# A minibinder against a HIT family protein from Methanothermobacter thermautotrophicus

Target, the HIT family protein: MGEFGVFEEYDFGEYLYEGDHWIVFLAPNQSNLGTCVVALKRNEKFLGNLRKDEWEEMLLIISELENAVKREFGATMFNWGVLLNSFYRDNTPPPHLHWHFIPRYRGKVTVNGETFDDPFFGYMRPRPPKRISGETLLEIGRKILRWIKI

Starting binder, 64 residues: MRFESPEELAKFLVFLLRRANPGLRLVEKPRIEDRDDGRVEIILPVEVGGELYTIRLRVRRRRR

Folding the sequences together gives this model.
Amino acid sequence: MGEFGVFEEYDFGEYLYEGDHWIVFLAPNQSNLGTCVVALKRNEKFLGNLRKDEWEEMLLIISELENAVKREFGATMFNWGVLLNSFYRDNTPPPHLHWHFIPRYRGKVTVNGETFDDPFFGYMRPRPPKRISGETLLEIGRKILRWIKI
Amino acid sequence: MRFESPEELAKFLVFLLRRANPGLRLVEKPRIEDRDDGRVEIILPVEVGGELYTIRLRVRRRRR
């Protein structure tokens, strides 16, 4: 039974790529263009328990994802977080370490005819979820993957 | 759409395969093998429905 089985209870979104220790998904909510989830393959909850090689790969993923969305979409800066709220609020799903990667934009961006904005740039305010067409999701994924070396 | 390398193409193919069948799992990192005839071979080791497959794609950029 593979470590990927624990992800069934999370809605991390669409698989995009993976390294030795982490899987990167395109998040189902694309209110912020290029939002990803970076999930640890090993069953672990807390950042303090990450191994050295897991941190080293995360460094590469951070560098490559930030470059990808900056180059392809003009992202201005980035928010990163390990939040873990769901289990402790709702008693489900079991905690599993994953990073949220949320690119932030000063201006509007258009991908495949769909427009993305960030009207609260600089603030962490809730937004309605944005689901995108399958064609736009593929194009976002393709553009990000151009910059991924791992 | 243009791919800058066989590695980029391999990643995109895995992305497409996983989207078409979320139960498909990559069991090893994709491999790229150079061929003497100027082609490359992309090797995708996958598991689908508990069965192991090795997908081999021979690829060459064609001139217009």

The site combined a helical face of the target, bearing Leu138, Gly141, Arg142, Leu145 and Arg146, with the strand residues Glu14, Tyr15 and Leu16. The binder's first helix lay across both, and its flanking loops reached the target's Arg142 and Phe4. All structures and binding effects described here, however plausible, were computed rather than measured.

Each variant was compared with the baseline, the best design up to that point, beginning with the starting binder. Changes always refer to binder residues.

## 1. Phe15Tyr and Arg25Gln

Together, Phe15Tyr and Arg25Gln compromised predicted affinity for the target. In the binder's first helix, Phe15 had rested against the target's Tyr15, Leu16, Leu138, Gly141 and Leu145. Tyrosine kept these neighbours and added hydrogen bonds to the target's Glu14 and Leu137 backbone. In the following loop, Gln25 met the target's Phe4 as arginine had. Burying a hydroxyl may have cost more than its bonds repaid, although the two changes could not be separated.

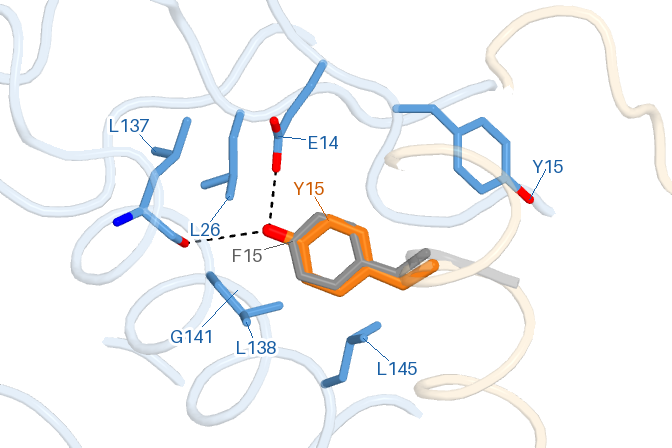
Phe15Tyr near the target's Glu14, Leu137 and Leu138, with the old side chain gray, the new one orange and target residues blue. In every panel, a dashed line is a polar contact in that particular model; a bond that most other predictions lack is treated as absent in the text.

## 2. Lys11Met and Arg18Leu

Within the binder's first helix, the Lys11Met and Arg18Leu changes did not appreciably alter predicted affinity. Met11 kept the target's Ile148 and exchanged Leu145 for Ile150, while Leu18 still lay against the target's Tyr15. Nonpolar side chains could apparently stand in for the hydrocarbon stems of lysine and arginine here. The baseline stood.

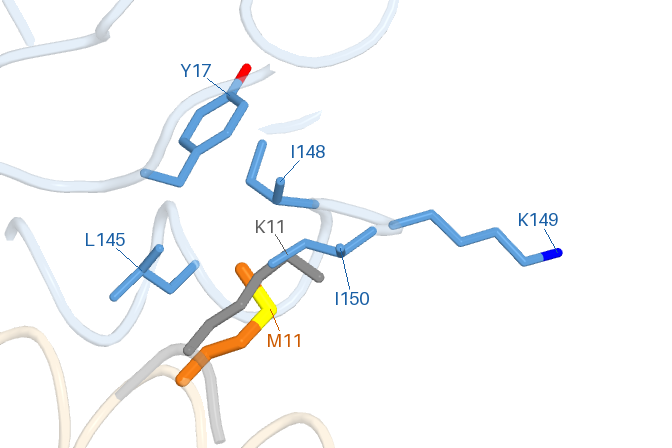
Lys11Met beside the target's Leu145, Ile148 and Ile150.

## 3. Arg2Glu and Phe15Tyr

For Arg2Glu with Phe15Tyr, the prediction was a decline from the baseline. Binder residue 2, previously at the fringe of the target's Arg142, now hydrogen-bonded to it through the backbone. The new tyrosine again bonded to the target's Glu14 and Leu137. Its presence in both declining variants suggested that it suited this largely nonpolar patch poorly.

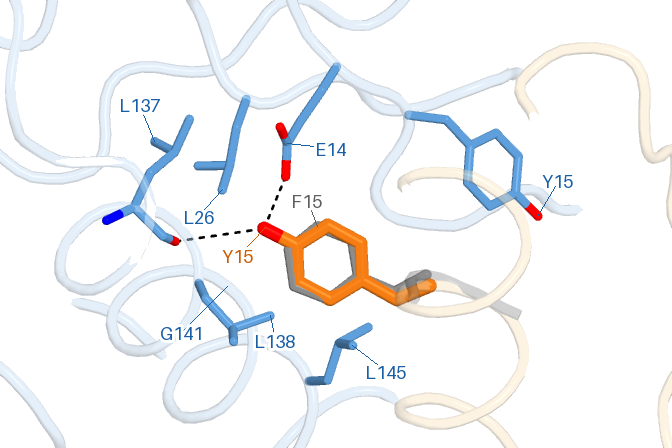
Phe15Tyr among the target's Glu14, Tyr15, Leu137 and Leu138.

## 4. Glu8Met and Phe15Met

What Glu8Met and Phe15Met did was boost predicted binding, and the variant became the baseline. Glu8, in the binder's helix, had touched only the target's Arg146, whereas Met8 spanned Arg142 as well. Met15 retained the target's Leu16, Leu138 and Gly141 but gave up Tyr15 and Leu145, and the binder's Leu16 came against Leu138. Flexible methionines plausibly fitted this surface more comfortably, though their separate contributions were unresolved here.

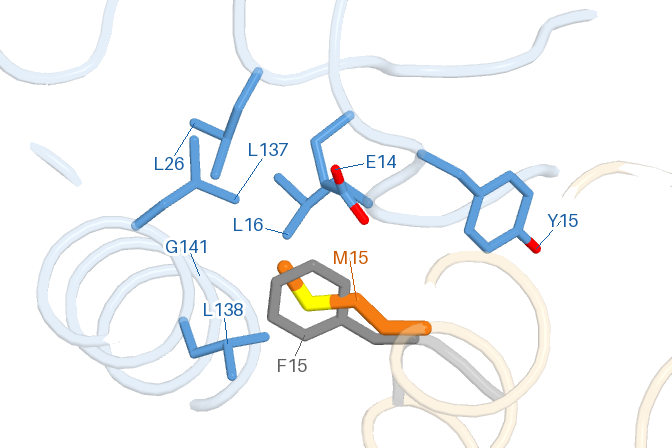
Phe15Met near the target's Leu16, Leu138 and Gly141.

## 5. Met15Leu and Arg19Ile

The variant with Met15Leu and Arg19Ile was expected to bind far less avidly than the baseline. Leu15 kept the target's Leu138 and Gly141 but traded Leu16 for Glu14. Further along the helix, Ile19 met the target's Gly134, Leu137 and Leu138, but could not replace arginine's salt bridge to Glu14. The binder's Glu4 also lost its salt bridge to Arg146. Either the branched leucine or the missing charge could have been responsible.

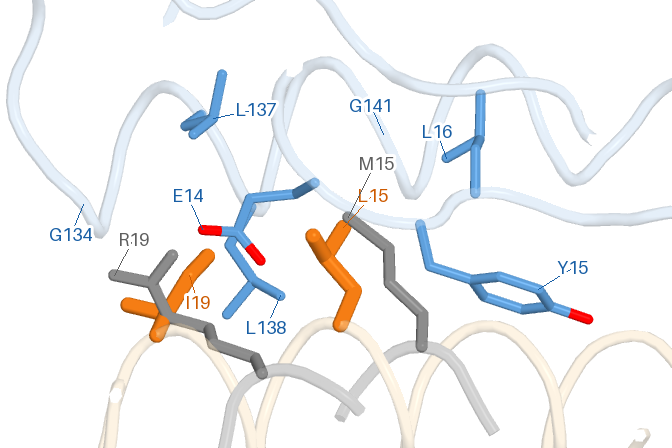
Met15Leu and Arg19Ile near the target's Glu14, Leu16, Gly134 and Leu138.

## 6. Met8Leu and Leu26Val

The Met8Leu and Leu26Val pair left predicted affinity essentially intact. Leu8 held the target's Arg146 and exchanged Arg142 for Leu145. In the loop, the shorter Val26 lost touch with the target's Glu18, which instead formed a salt bridge with the binder's Arg18. Gains and losses may have balanced, and the baseline was retained.

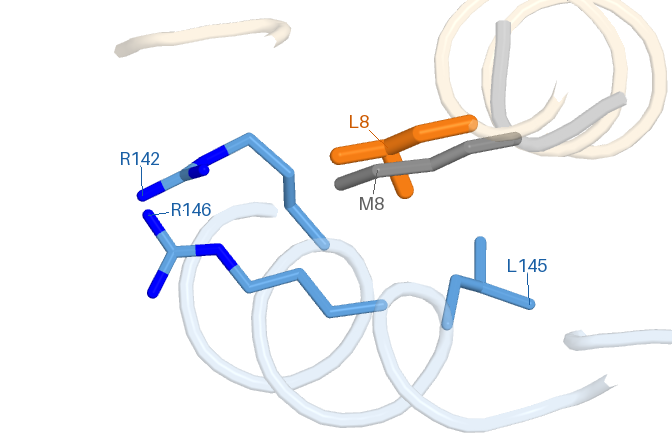
Met8Leu beside the target's Arg142, Leu145 and Arg146.

## 7. Glu4Asp and Arg18Lys

The Glu4Asp and Arg18Lys changes increased the binder's predicted affinity, and both were carried forward. Asp4, in the N-terminal loop, preserved glutamate's salt bridge to the target's Arg146, and Lys18 remained against the target's Tyr15. The unchanged contacts did not explain the gain, although a shorter acid might sacrifice less freedom in forming the same bridge.

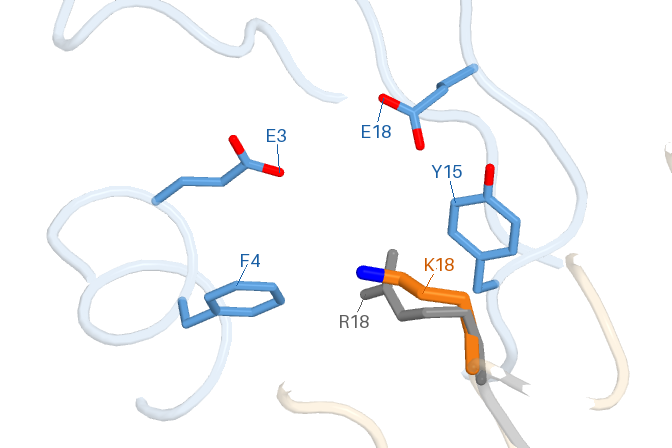
Arg18Lys near the target's Phe4, Tyr15 and Glu18.

## 8. Met15Phe and Gly23Glu

With Met15Phe and Gly23Glu, computed affinity fell below the baseline. The restored ring reached the target's Leu137 and Leu145 but left Tyr15. Gly23 had only grazed the target's Phe4, and glutamate found no lasting partner. The rigid ring may have fitted less well despite its wider reach, or the loop may have needed glycine's flexibility.

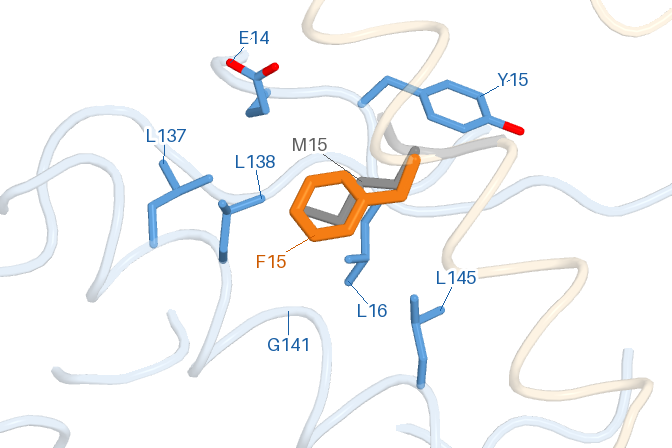
Met15Phe among the target's Leu16, Leu137, Leu138, Gly141 and Leu145.

## 9. Arg2Ser and Leu16Ile

In effect, Arg2Ser and Leu16Ile left predicted binding as it was, and neither was kept. Ser2 maintained the hydrogen bond to the target's Arg142, as befits a bond made by the backbone. The binder's Ile16 drew back from the target's Leu138, suggesting that this helix contact was secondary.

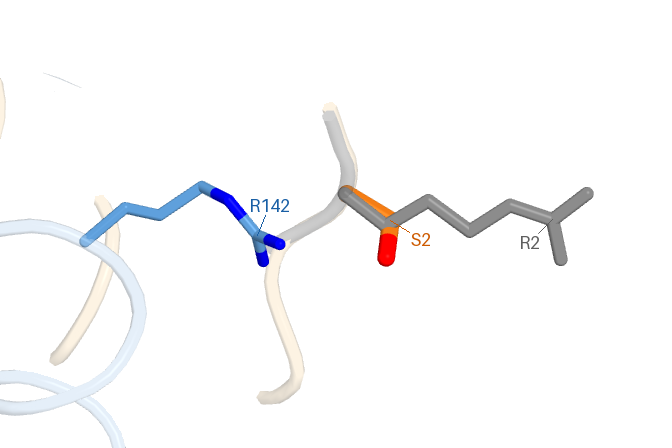
Arg2Ser beside the target's Arg142.

## 10. Asp4Met and Met8Phe

The variant carrying Asp4Met and Met8Phe was predicted to bind much less avidly than the baseline. Met4 lost the salt bridge to the target's Arg146 and made no stable contact. Phe8 added the target's Leu145, but binder residues 2 and 3 released Arg142, and Met15 left Leu138. Loss of the charge, the ring's bulk, or both probably loosened the N-terminal loop.

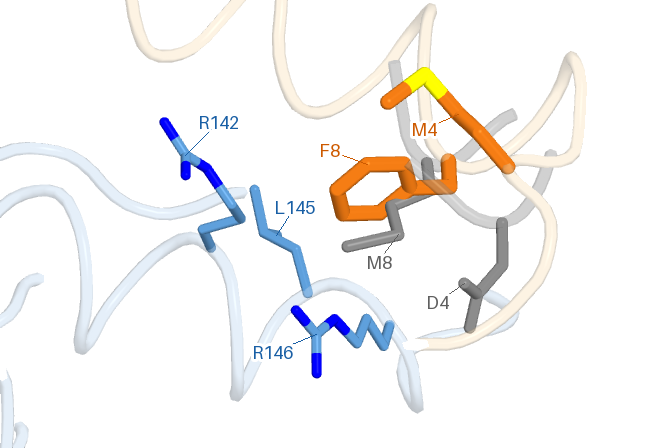
Met8Phe and Asp4Met near the target's Arg142, Leu145 and Arg146.

## 11. Arg61Gln

The Arg61Gln change raised predicted affinity and entered the baseline. Neither arginine nor glutamine at this loop position near the binder's C-terminus made lasting contact with the target, so the interface offered no explanation. Removing a charge from the arginine-rich tail might have helped indirectly.

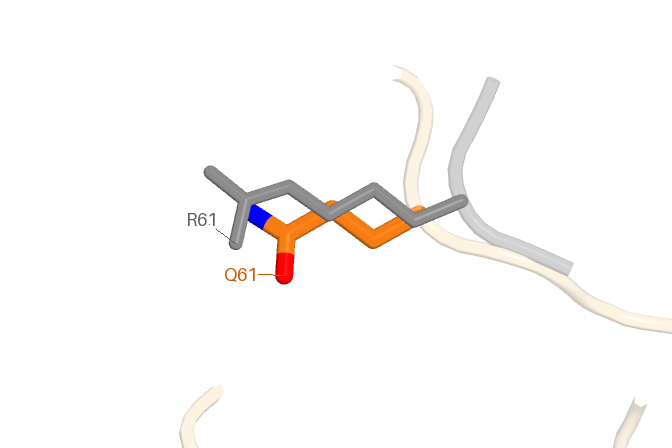
Arg61Gln, with no target residue close enough to be drawn.

## 12. Met15Val

Within the binder's helix, Met15Val sharply decreased predicted affinity. Valine touched the target's Tyr15 and Leu16 but no longer reached Leu138 or Gly141. The binder's Arg19 shifted toward Gly134 and Leu138, abandoning its salt bridge to Glu14. This lone change suggested that position 15 needed enough length to connect the target's strand and helix.

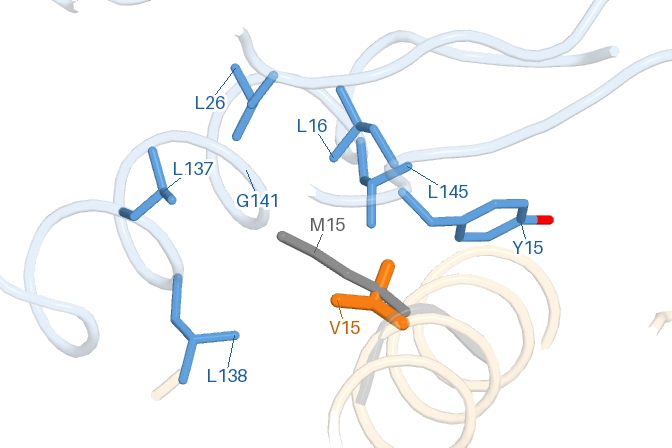
Met15Val near the target's Tyr15, Leu16, Leu138 and Gly141.

## 13. Met1Phe and Arg25Glu

The prediction for Met1Phe with Arg25Glu was a step down from the baseline. Phe1 lay against the target's Arg142 as methionine had, and Glu25 made fuller contact with the target's Phe4. However, the binder's Phe3 lost Arg142 and its Phe12 lost Leu138. Those losses, or an acid placed near the target's Glu3, may have accounted for the decline.

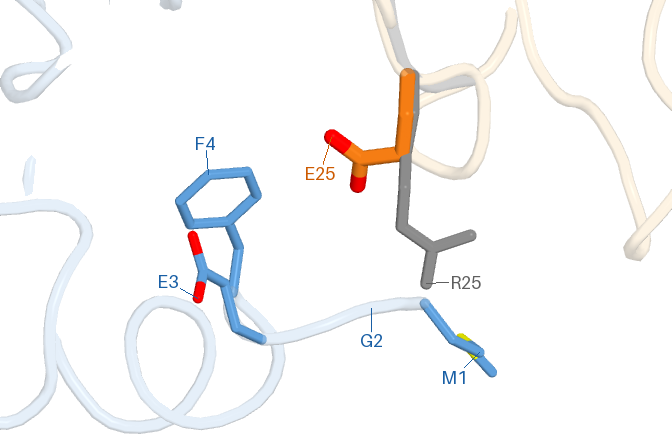
Arg25Glu near the target's Glu3 and Phe4.

## 14. Lys18Arg

What Lys18Arg did was leave predicted binding about the same, so lysine stayed. Arginine kept the contact with the target's Tyr15 and added a salt bridge to Glu18, which perhaps gained little in competition with water. This neutral reversal pointed to Glu4Asp as the likelier source of the gain in variant 7.

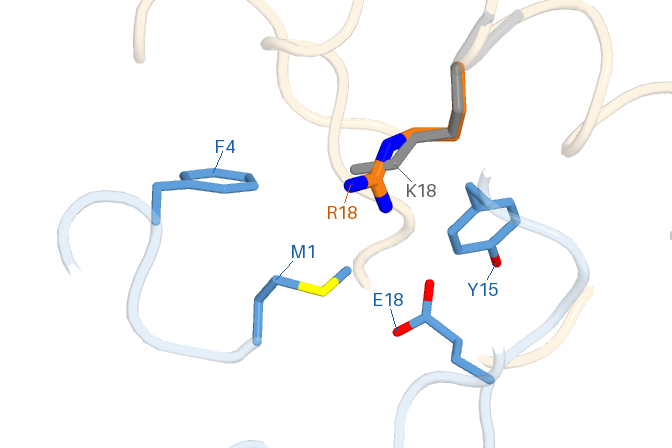
Lys18Arg beside the target's Tyr15 and Glu18.

## 15. Asp4Tyr and Leu26Ala

The variant with Asp4Tyr and Leu26Ala was expected to bind far more weakly than the baseline. Tyr4 still touched the target's Arg146 but could form no salt bridge, and Ala26 scarcely reached Glu18. The binder's Met15 also slipped off Leu138 and Gly141. Since shortening residue 26 had been tolerated in variant 6, the missing acid was the stronger suspect.

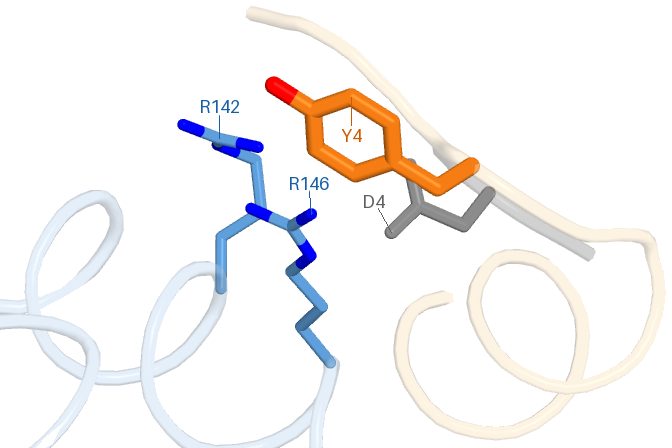
Asp4Tyr beside the target's Arg142 and Arg146.

## 16. Lys11Leu and Lys18Met

Together, Lys11Leu and Lys18Met severely compromised predicted affinity. Lys11 had lain along the target's Leu145 and Ile148 and hydrogen-bonded to the Ile150 backbone, while Lys18 had met the target's Tyr15. The variant's placement was too uncertain for new contacts to be read. Leucine could not supply lysine's hydrogen bond, but variant 2 had tolerated nonpolar residues at both positions, so the cause remained unclear.

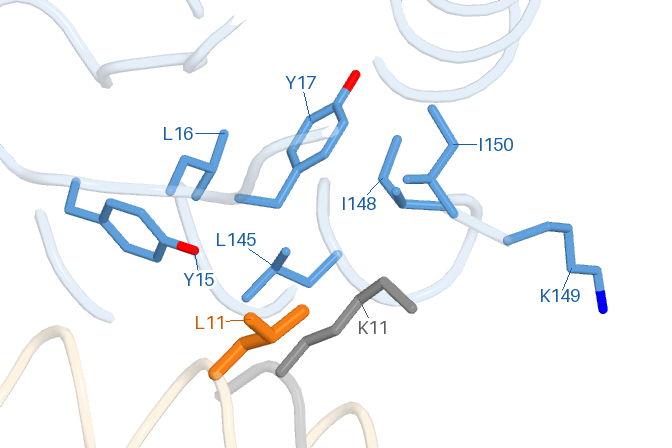
Lys11Leu near the target's Leu145, Ile148 and Ile150.

## 17. Met15Phe and Lys18Arg

The Met15Phe and Lys18Arg changes greatly decreased the binder's predicted affinity. Phe15 added the target's Tyr15 and Leu145 to methionine's partners, while the binder's Phe12 lost Leu138. Arg18 stayed against the target's Tyr15. Because Lys18Arg alone had been neutral, phenylalanine was the probable cause, perhaps by crowding its neighbour away from the target's helix.

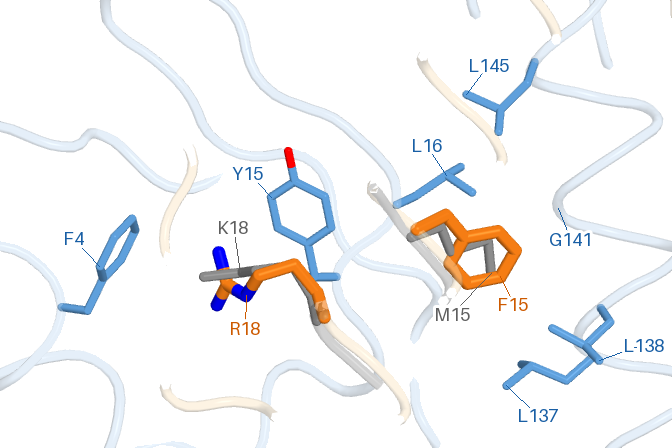
Met15Phe and Lys18Arg near the target's Tyr15, Leu16, Leu138 and Leu145.

## 18. Arg25Tyr

For Arg25Tyr, computed affinity showed a decline from the baseline. Tyrosine settled against the target's Phe4, which arginine had only brushed, so the contacts did not explain the loss. Glutamine, glutamate and tyrosine at this loop position had all appeared in declining variants, hinting that a positive charge suited the surroundings of the target's Glu3.

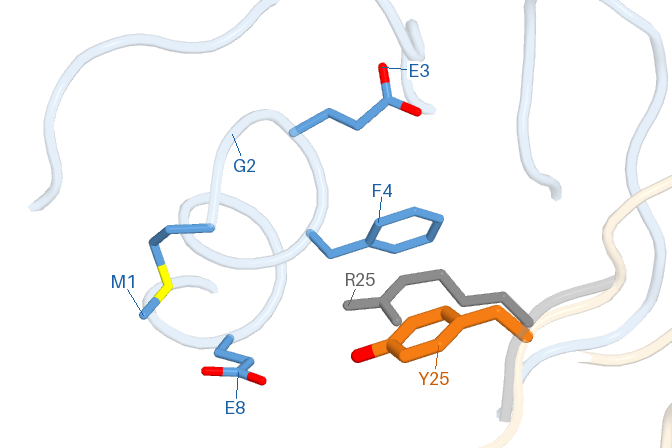
Arg25Tyr near the target's Glu3, Phe4 and Glu8.

## 19. Met8Glu

What Met8Glu did was greatly reduce predicted binding. Glutamate touched the target's Arg146 but lost Arg142, and the binder's Asp4 no longer lay closely against Arg146. This reversal isolated the value of Met8. Despite their charge, the two arginines seemed to favor a nonpolar partner along their stems at this position.

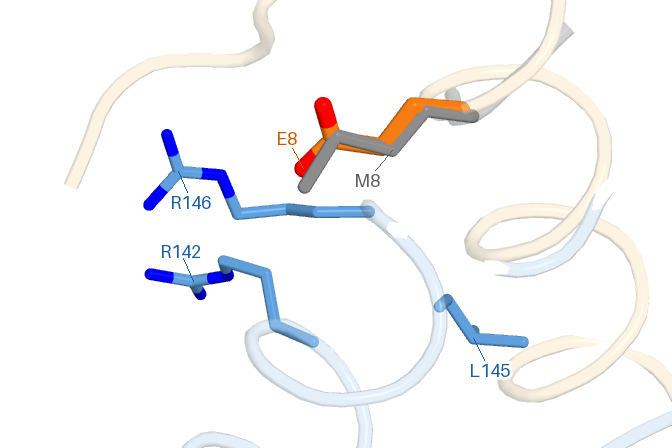
Met8Glu beside the target's Arg142, Leu145 and Arg146.

## What the predictions favored

The best design was variant 11, which carried Glu4Asp, Glu8Met, Phe15Met, Arg18Lys and Arg61Gln. It was predicted to bind far better than the starting binder, with a confidently modelled interface.

Final binder: MRFDSPEMLAKFLVMLLKRANPGLRLVEKPRIEDRDDGRVEIILPVEVGGELYTIRLRVRQRRR

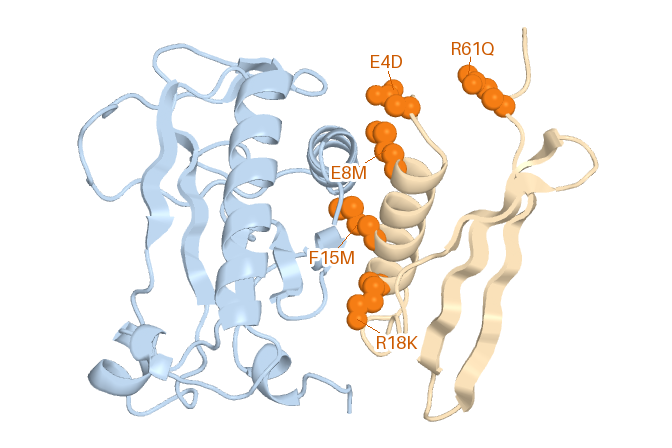
The final complex, with the target pale blue, the binder pale orange and the side chains that differ from the start shown as orange spheres.

The predictions favored a nonpolar helix face with charged partners at either end. Binder position 15 did best with a long, unbranched methionine reaching the target's Leu16, Leu138 and Gly141, beside Phe12 on Leu138, Arg142 and Leu145. Position 8 called for an aliphatic side chain against Arg146, with methionine preferred to glutamate and leucine apparently tolerated. Around this core, the favored design paired Asp4 with the target's Arg146, Arg19 with Glu14, and Lys11 with the Ile150 backbone, although the evidence for each came from combined changes. Position 18 accepted lysine or arginine against the target's Tyr15, position 25 was best left as arginine, and glutamine was preferred at the distant position 61.

The predictions argued against aromatic or branched residues at binder position 15, glutamate at position 8, and removal of the acid at position 4. Extra hydrogen bonds or broader contact did not by themselves improve predicted binding, and were best judged alongside what neighbouring residues lost.